# Substitutions in a minibinder against a DUF2730 family protein

The binder covers a long, mostly helical surface of its target, a DUF2730 family protein. Leucine, isoleucine, valine and methionine side chains form a hydrophobic strip along two helical stretches of the target, and many aspartates and glutamates lie beside it. The binder has 81 residues and lays two helices and their connecting loop against this surface.

Target sequence: MNDILDFIQKHWAIVMAIGGSVWTYFWLTMDSKYARKSDVSDLRKAIAENEKNLSEIKGELRHLPTTADVADLRLSISEMKGETKALNATVRSLIHQVELLVEKEVTKE

Starting binder sequence: DPVEEILEEIRAYLRREAERIIKVAAKILDLLNNRNFPDPEAEKRIERKLEKIKIGLDRLIEATVKYLEPKLREIERRINA

Folding the sequences together gives this model.
């Protein structure tokens, strides 16, 4: 499908322009104390809130007697915890890939 | 706007990943509604927290997009300079 190729072509052009990444690094470092601190805090808060809600659900289960229905519920909550951890890992991987893209444009120059 | 297109692709990708979590949450709600559990107040608390998880997934996705946008905008600016 051409949509993926169009994305790669646009991404390629963006990659080539990163040659000024040293200047971008200094600029981003200065601004990151004010704007990025807020953006990182929002991201960290969102991850922490999801983990807190999962922990609280797990806590609700520990007071229940073990029956087949409670066991099925525990398995499903464990599955949801696993999927949430996978999403958090996907987010971290995506962020890392974007940061590597910036670094690769530096090294090409 | 190529950056907005990239951000929408990222948003769609993360929403597809989050759909697996939403499907498990729906399965948990089905278990709570169709089985006998000995503590109906615990069931209500679990249901409320599942809704909070759905909201939290949306917040995580938007916080990720918000974090990435200035990095992608800077790359675009360098390309167009």
């Amino acid at each position: 499908m051409n949509d993926i190729l169009d994305f790669i072509q646009k991404h390629w052009a963006i990659v080539m322009a990163i040659g000024g990444s040293v200047w971008t690094y200094f600029w981003l470092t200065m601004d990151s104390k004010y704007a990025r601190k807020s953006d990182v805090s929002d991201l960290r808060k969102a991850i922490a809130e999801n983990e807190k809600n999962l922990s609280e659900i797990k806590g609700e289960l520990r007071h229940l007697p073990t029956t087949a229905d409670v066991a099925d519920l525990r398995l499903s909550i464990s599955e949801m915890k696993g999927e949430t951890k996978a999403l958090n890992a996907t987010v971290r991987s995506l962020i890392h890939q974007v940061e590597l893209l910036v670094e690769k444009e530096v090294t090409k120059e | 706007d190529p950056v907005e297109e990239i951000l929408e692709e990222i948003r769609a990708y993360l929403r597809r990943e989050a759909e697996r979590i939403i499907k498990v949450a729906a399965k948990i709600l089905d278990l709570l509604n169709n089985r006998n559990f000995p503590d109906p107040e615990a069931e209500k608390r679990i249901e409320r927290k599942l809704e909070k998880i759905k909201i939290g997934l949306d917040r995580l996705i938007e916080a990720t997009v918000k974090y990435l946008e200035p990095k992608l905008r800077e790359i675009e600016r360098r390309i167009n300079a």

All structures and binding effects described here are computational estimates that experiments would have to confirm. Each design is compared with its parent, the best design so far, and substitutions are always made in the binder.

## I79L

I79, near the end of the binder's second helix, rests against target I14. With leucine in its place, the design is level with the parent by the score.

L79 only grazes target E105, and the contact with target I14 disappears, which suggests that it contributes little. The starting binder remains the parent.

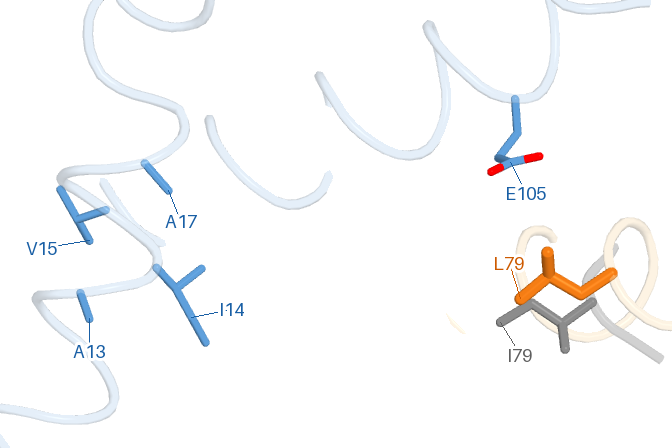
I79L near target I14 and E105, with the old side chain in gray, the new one in orange and target residues in blue. Throughout, dashed lines are the polar contacts of just the one model drawn; a bond that most other predictions lack is treated as absent in the text.

## R35K

In the binder's loop, R35 forms salt bridges with target D69 and D72. Changing it to lysine leaves predicted binding about the same, and the substitution is not kept.

K35 retains the bridge to D69 alone. The second bridge appears dispensable, although new contacts from binder R78 to target E105 and V106 may compensate.

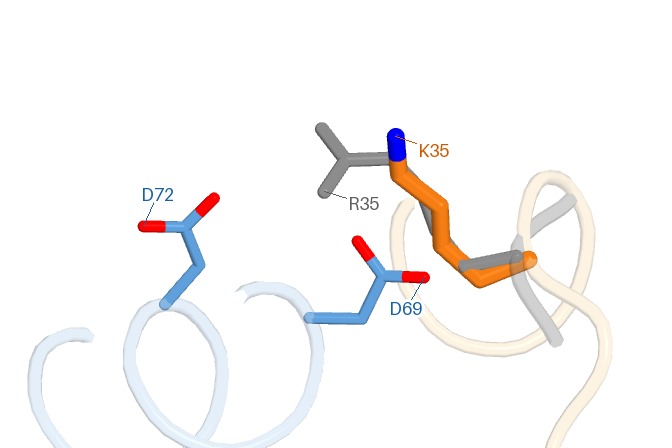
R35K beside target D69 and D72.

## E74N

E74, on the second helix, has no stable contact with the target. The asparagine design is neither superior nor inferior by the score.

N74 also finds no steady partner, so removing this negative charge probably matters little to the interface. The parent stays as it is.

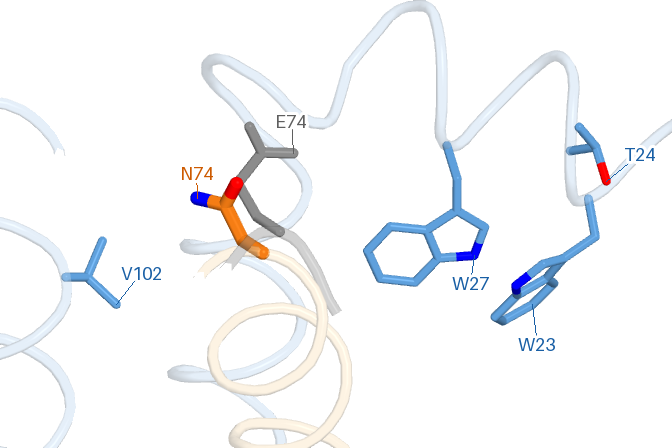
E74N with target W23, T24, W27 and V102.

## L50Y

L50 of the second helix lies against target I57 and M80, touching both helical stretches. With tyrosine here, the design is predicted to bind far more weakly, and L50 stays.

The complex cannot be modelled reliably, so the new contacts are unknown. A plausible explanation is that a broad ring with a polar hydroxyl fits poorly in a hydrophobic space suited to leucine.

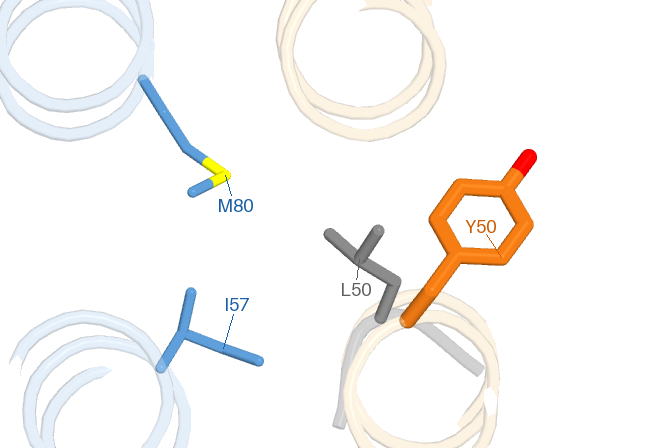
L50Y with target I57 and M80.

## A18V

A18, on the first helix, sits just within reach of target L87. Valine makes no appreciable difference to the score and is not carried forward.

Despite its two extra methyl groups, V18 still only brushes L87. The position seems to tolerate this much bulk without turning it into useful packing.

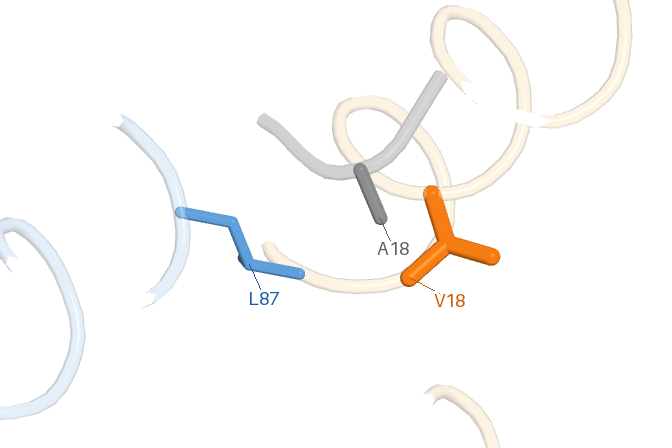
A18V next to target L87.

## K49E

Binder K49 lies along target E56 and I57 and forms a salt bridge with E56. Reversing its charge with glutamate gives a design that is far inferior by the score and is discarded.

No dependable binding arrangement emerges. The likely cause is repulsion, since the substitution brings a carboxylate near target E56 and E60.

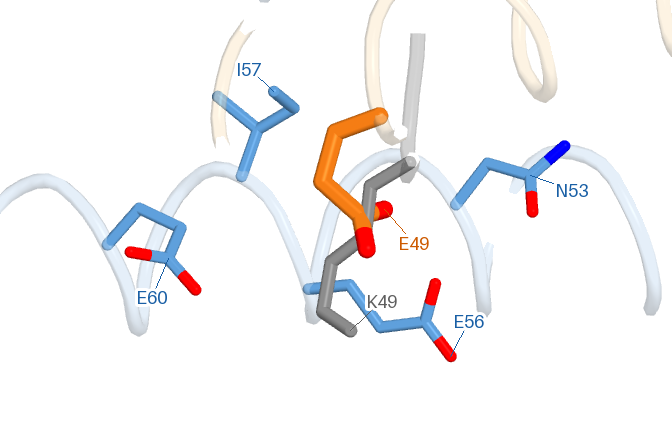
K49E among target N53, E56, I57 and E60.

## G56A

G56, in the second helix, makes glancing contact with target N50. Adding a methyl group to make alanine weakens predicted binding, so the parent keeps glycine.

A56 touches target E49, while binder K66 loses its salt bridge to target D39. Alanine generally favors helix formation more than glycine does, but here even a small side chain may disturb the close approach of binder and target.

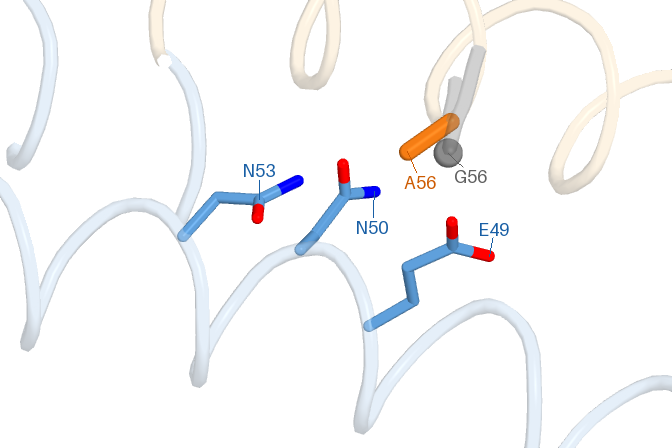
G56A with target E49, N50 and N53.

## N80H

N80, the binder's penultimate residue, makes no lasting contact with the target. A histidine here scores about the same as the parent.

H80 is equally unengaged, as might be expected for a position outside the interface. The substitution is not retained.

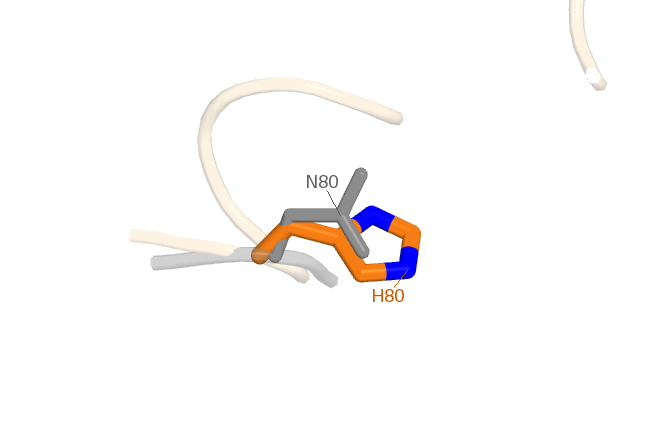
N80H, with no target residue near enough to be drawn.

## Y67W

Binder Y67 nestles against target D39, V40 and I95 and makes a hydrogen bond to E99. The tryptophan design is predicted to bind much more weakly and is set aside.

Its placement on the target is uncertain. Tryptophan is aromatic too, but it is larger and lacks the hydroxyl, so it probably cannot reproduce tyrosine's combination of fit and hydrogen bonding.

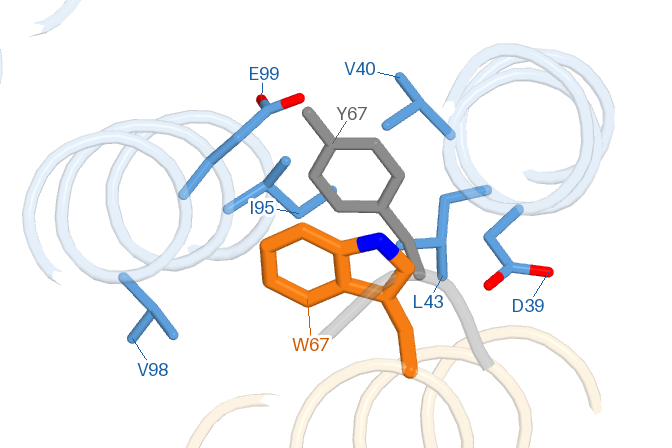
Y67W with target D39, V40, I95 and E99.

## Y13H/A42Y/Y67K

In the parent, Y13 contacts target T90, A42 grazes target E60, and Y67 occupies its site by target V40, I95 and E99. Together, the three substitutions are far inferior by the score, and none is kept.

The model gives no trustworthy contacts. Losing the ring and hydroxyl of Y67 is a reasonable suspect, but the smaller ring at 13 or the added bulk at 42 could also be responsible.

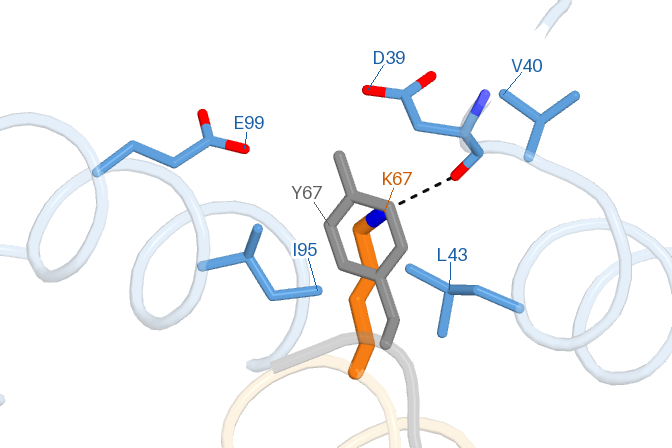
Y67K with target D39, V40, L43, I95 and E99.

## R20D/K52R/I79A

Binder R20 forms a salt bridge with target E83, K52 lightly touches target N53, and I79 meets target I14. This combination is predicted to bind more weakly than the parent, which stands.

The binder cannot be placed with confidence. Aspartate at 20 would replace attraction to E83 with repulsion, a likely cost that cannot be separated from the effects of the other two substitutions.

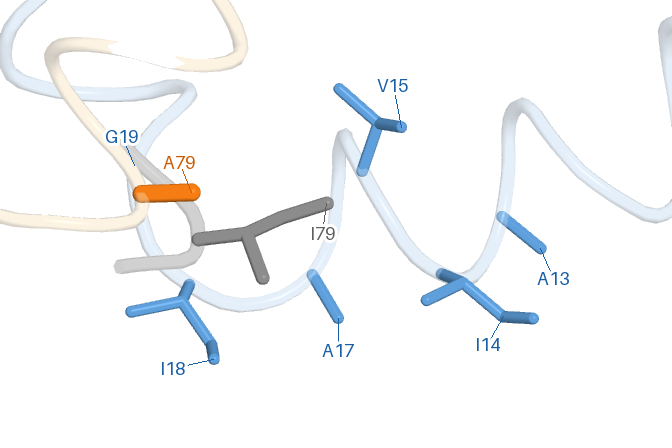
I79A near target A13, I14, A17 and I18.

## A18L

Binder A18, at the edge of contact with target L87, now becomes leucine. By the score the design is inferior, and alanine stays.

There is no reliable structure to inspect. Since valine is tolerated here, the longer reach of leucine may exceed the available room.

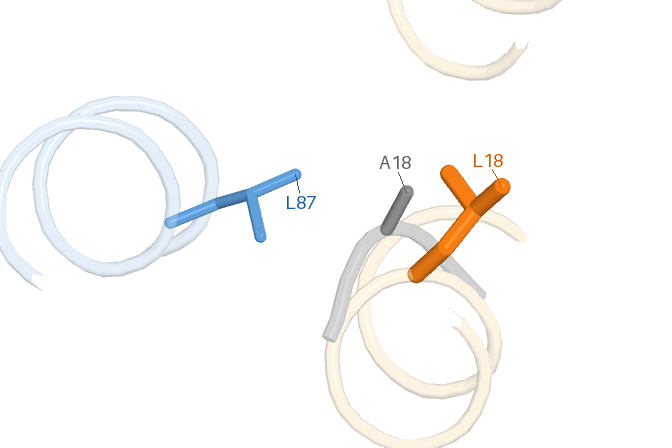
A18L beside target L87.

## L31Y

L31, late in the first helix, sits against target D72 and L73. Predicted binding weakens when it becomes tyrosine, so the parent is unchanged.

The modelled complex is too uncertain to show where the ring goes. It may crowd a site that accommodates a smaller aliphatic side chain.

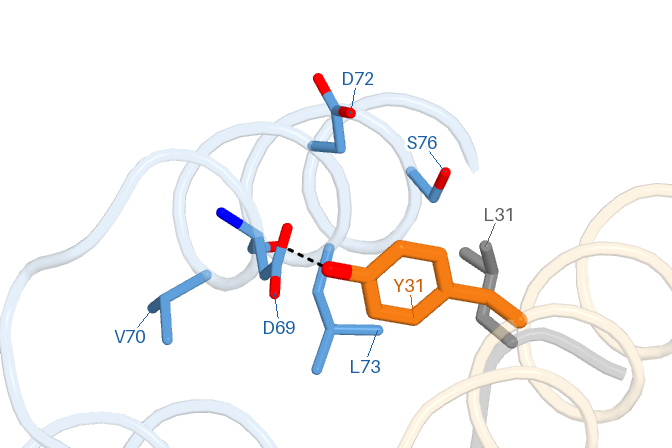
L31Y with target D69, D72, L73 and S76.

## A25I

A25, on the first helix, only just reaches target M80. With isoleucine here, the design is predicted to bind far more tightly and becomes the new parent.

I25 now packs against M80, while binder I21 gives up its contact with that residue. The branched hydrophobic side chain probably fills space that alanine leaves empty beside the flexible methionine. Because this is the only substitution, the gain can be assigned to it.

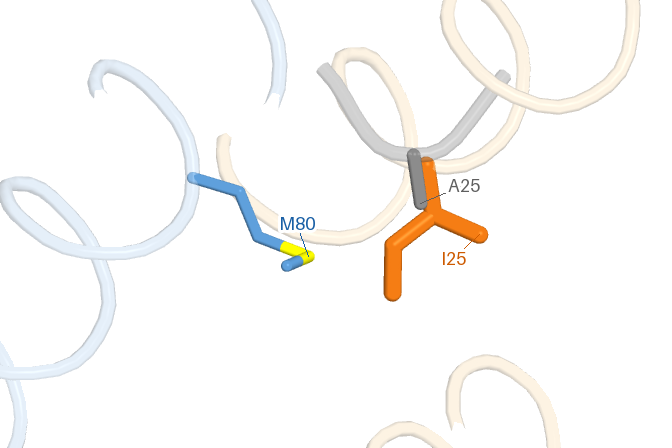
A25I next to target M80.

## I46V/Y67N/L72M

In the A25I parent, I46 contacts target E60, Y67 holds its packing and its hydrogen bond to target E99, and L72 skims target V98. The triple substitution is inferior by the score and is dropped.

V46 touches target I57 and E60, M72 meets V98, and binder K71 gains a salt bridge to E99. N67, however, scarcely reaches target V40 and I95 and lacks the hydrogen bond. That loss plausibly outweighs the gains, although this design does not isolate it.

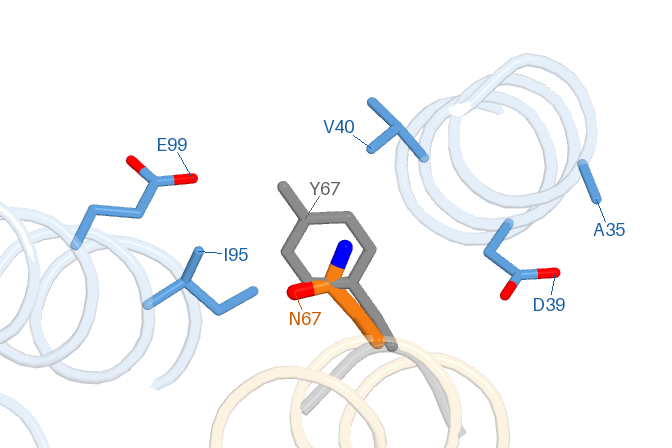
Y67N with target D39, V40, I95 and E99.

## I79R

In the current parent, I79 makes only marginal contact with target E105. Arginine at this position is superior by the score, and the parent now carries A25I/I79R.

R79 lies against E105 and forms a salt bridge with it. Leucine makes no difference here in the starting binder, which supports the inference that positive charge and reach supply the benefit.

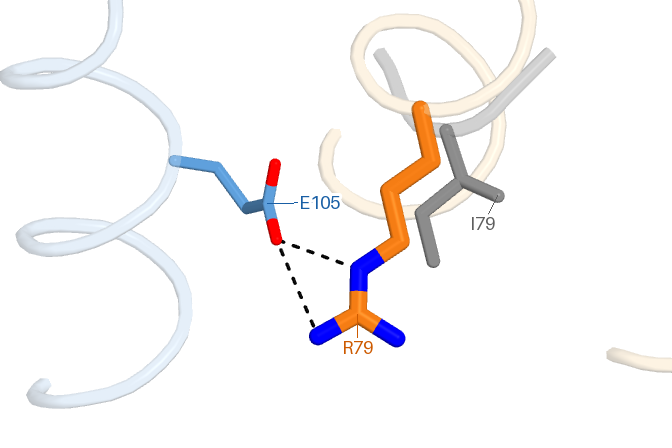
I79R beside target E105, with the old binder superimposed on the new pose.

## F37S/A42I/G56L

Binder F37 covers target D69, V70 and L73 from the loop, while A42 and G56 lightly touch target E60 and N50, respectively. The design with all three replaced is predicted to bind far more weakly and is not adopted.

The binder shifts, and S37 has no steady partner. I42 gains contacts with target E60, H63 and L64, and L56 with target E49 and N50. Removing the aromatic ring may be costly, as may adding bulk where even alanine is unfavorable. New contacts alone evidently do not guarantee a better design.

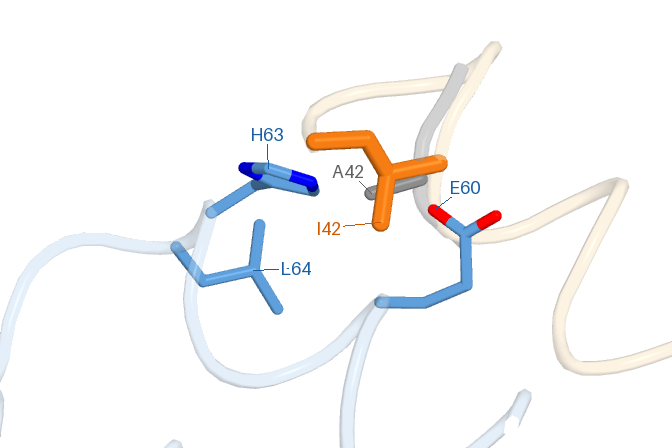
A42I with target E60, H63 and L64, with the old binder overlaid on the new pose.

## L14I

Binder L14, on the first helix, has slight contact with target L87, T90 and V91. Its isomer isoleucine leaves predicted binding essentially unchanged, and the parent keeps leucine.

The new side chain settles against target V91 and L94. The contacts do not explain why this closer packing brings no gain.

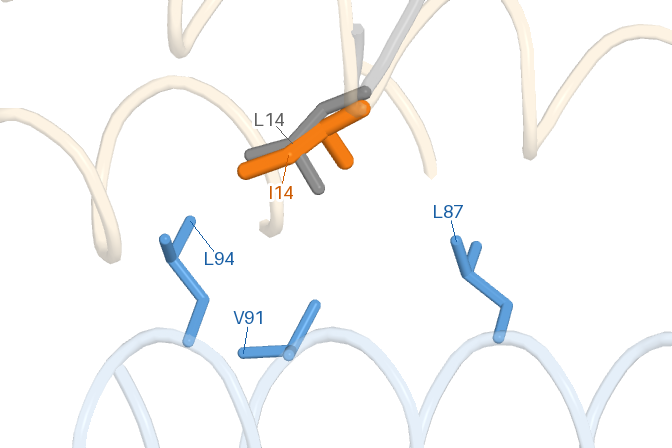
L14I with target L87, V91 and L94, with the old binder aligned to the new pose.

## I28V/R35E/K49Y

Binder I28 contacts target S76, I77 and M80, and R35 pairs with target D69 and D72. K49 lies along target I57 and pairs with E56. The combined design is predicted to bind more tightly and replaces the parent.

The binder moves on the target. V28 keeps S76 and I77 but loses M80, E35 sits close to the like charge of D69, and Y49 spreads across target N53, E56 and I57. Binder L31, F37 and I46 gain contacts with target L73, L64 and L61, respectively, while F37 leaves D69 and V70. The tyrosine's broad surface and the repacking may outweigh the lost salt bridges, but no single substitution can be credited.

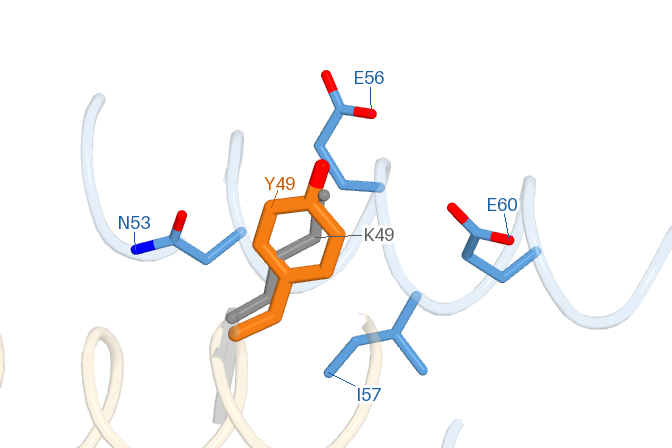
K49Y among target N53, E56, I57 and E60.

## A25I/I28V/R35E/K49Y/I79R

The best design overall carries these five substitutions. It is far superior to the starting binder by the score, and its interface is modelled with confidence.

Final binder sequence: DPVEEILEEIRAYLRREAERIIKVIAKVLDLLNNENFPDPEAEKRIERYLEKIKIGLDRLIEATVKYLEPKLREIERRRNA

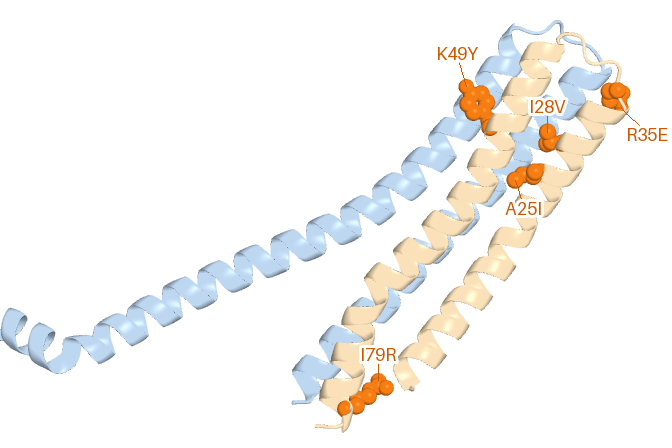
The whole final complex, with the target in pale blue, the binder in pale orange and side chains that differ from the start as orange spheres.

The predictions favor a binder that follows the target's hydrophobic strip with closely fitted aliphatic side chains. Binder I25 and L50 meet target M80, I21 and L60 meet target L87, and L68 lies against target L94, I95 and V98. The largest gain from a single substitution comes from isoleucine at 25. Tyrosine is favored at binder position 67, where it combines packing with a hydrogen bond to target E99, and the loop's F37 also appears worth preserving.

Along the acidic border, the models generally favor positive partners: binder R20 for target E83, K27 for E79, R45 for E60 and R79 for E105. Not every salt bridge is required, since the best design does without those at binder positions 35 and 49.

The predictions disfavor glutamate at binder position 49, tyrosine at 31 or 50, leucine at 18, tryptophan at 67 and even a small side chain in place of G56. Added bulk is expected to help only where the target leaves room for it.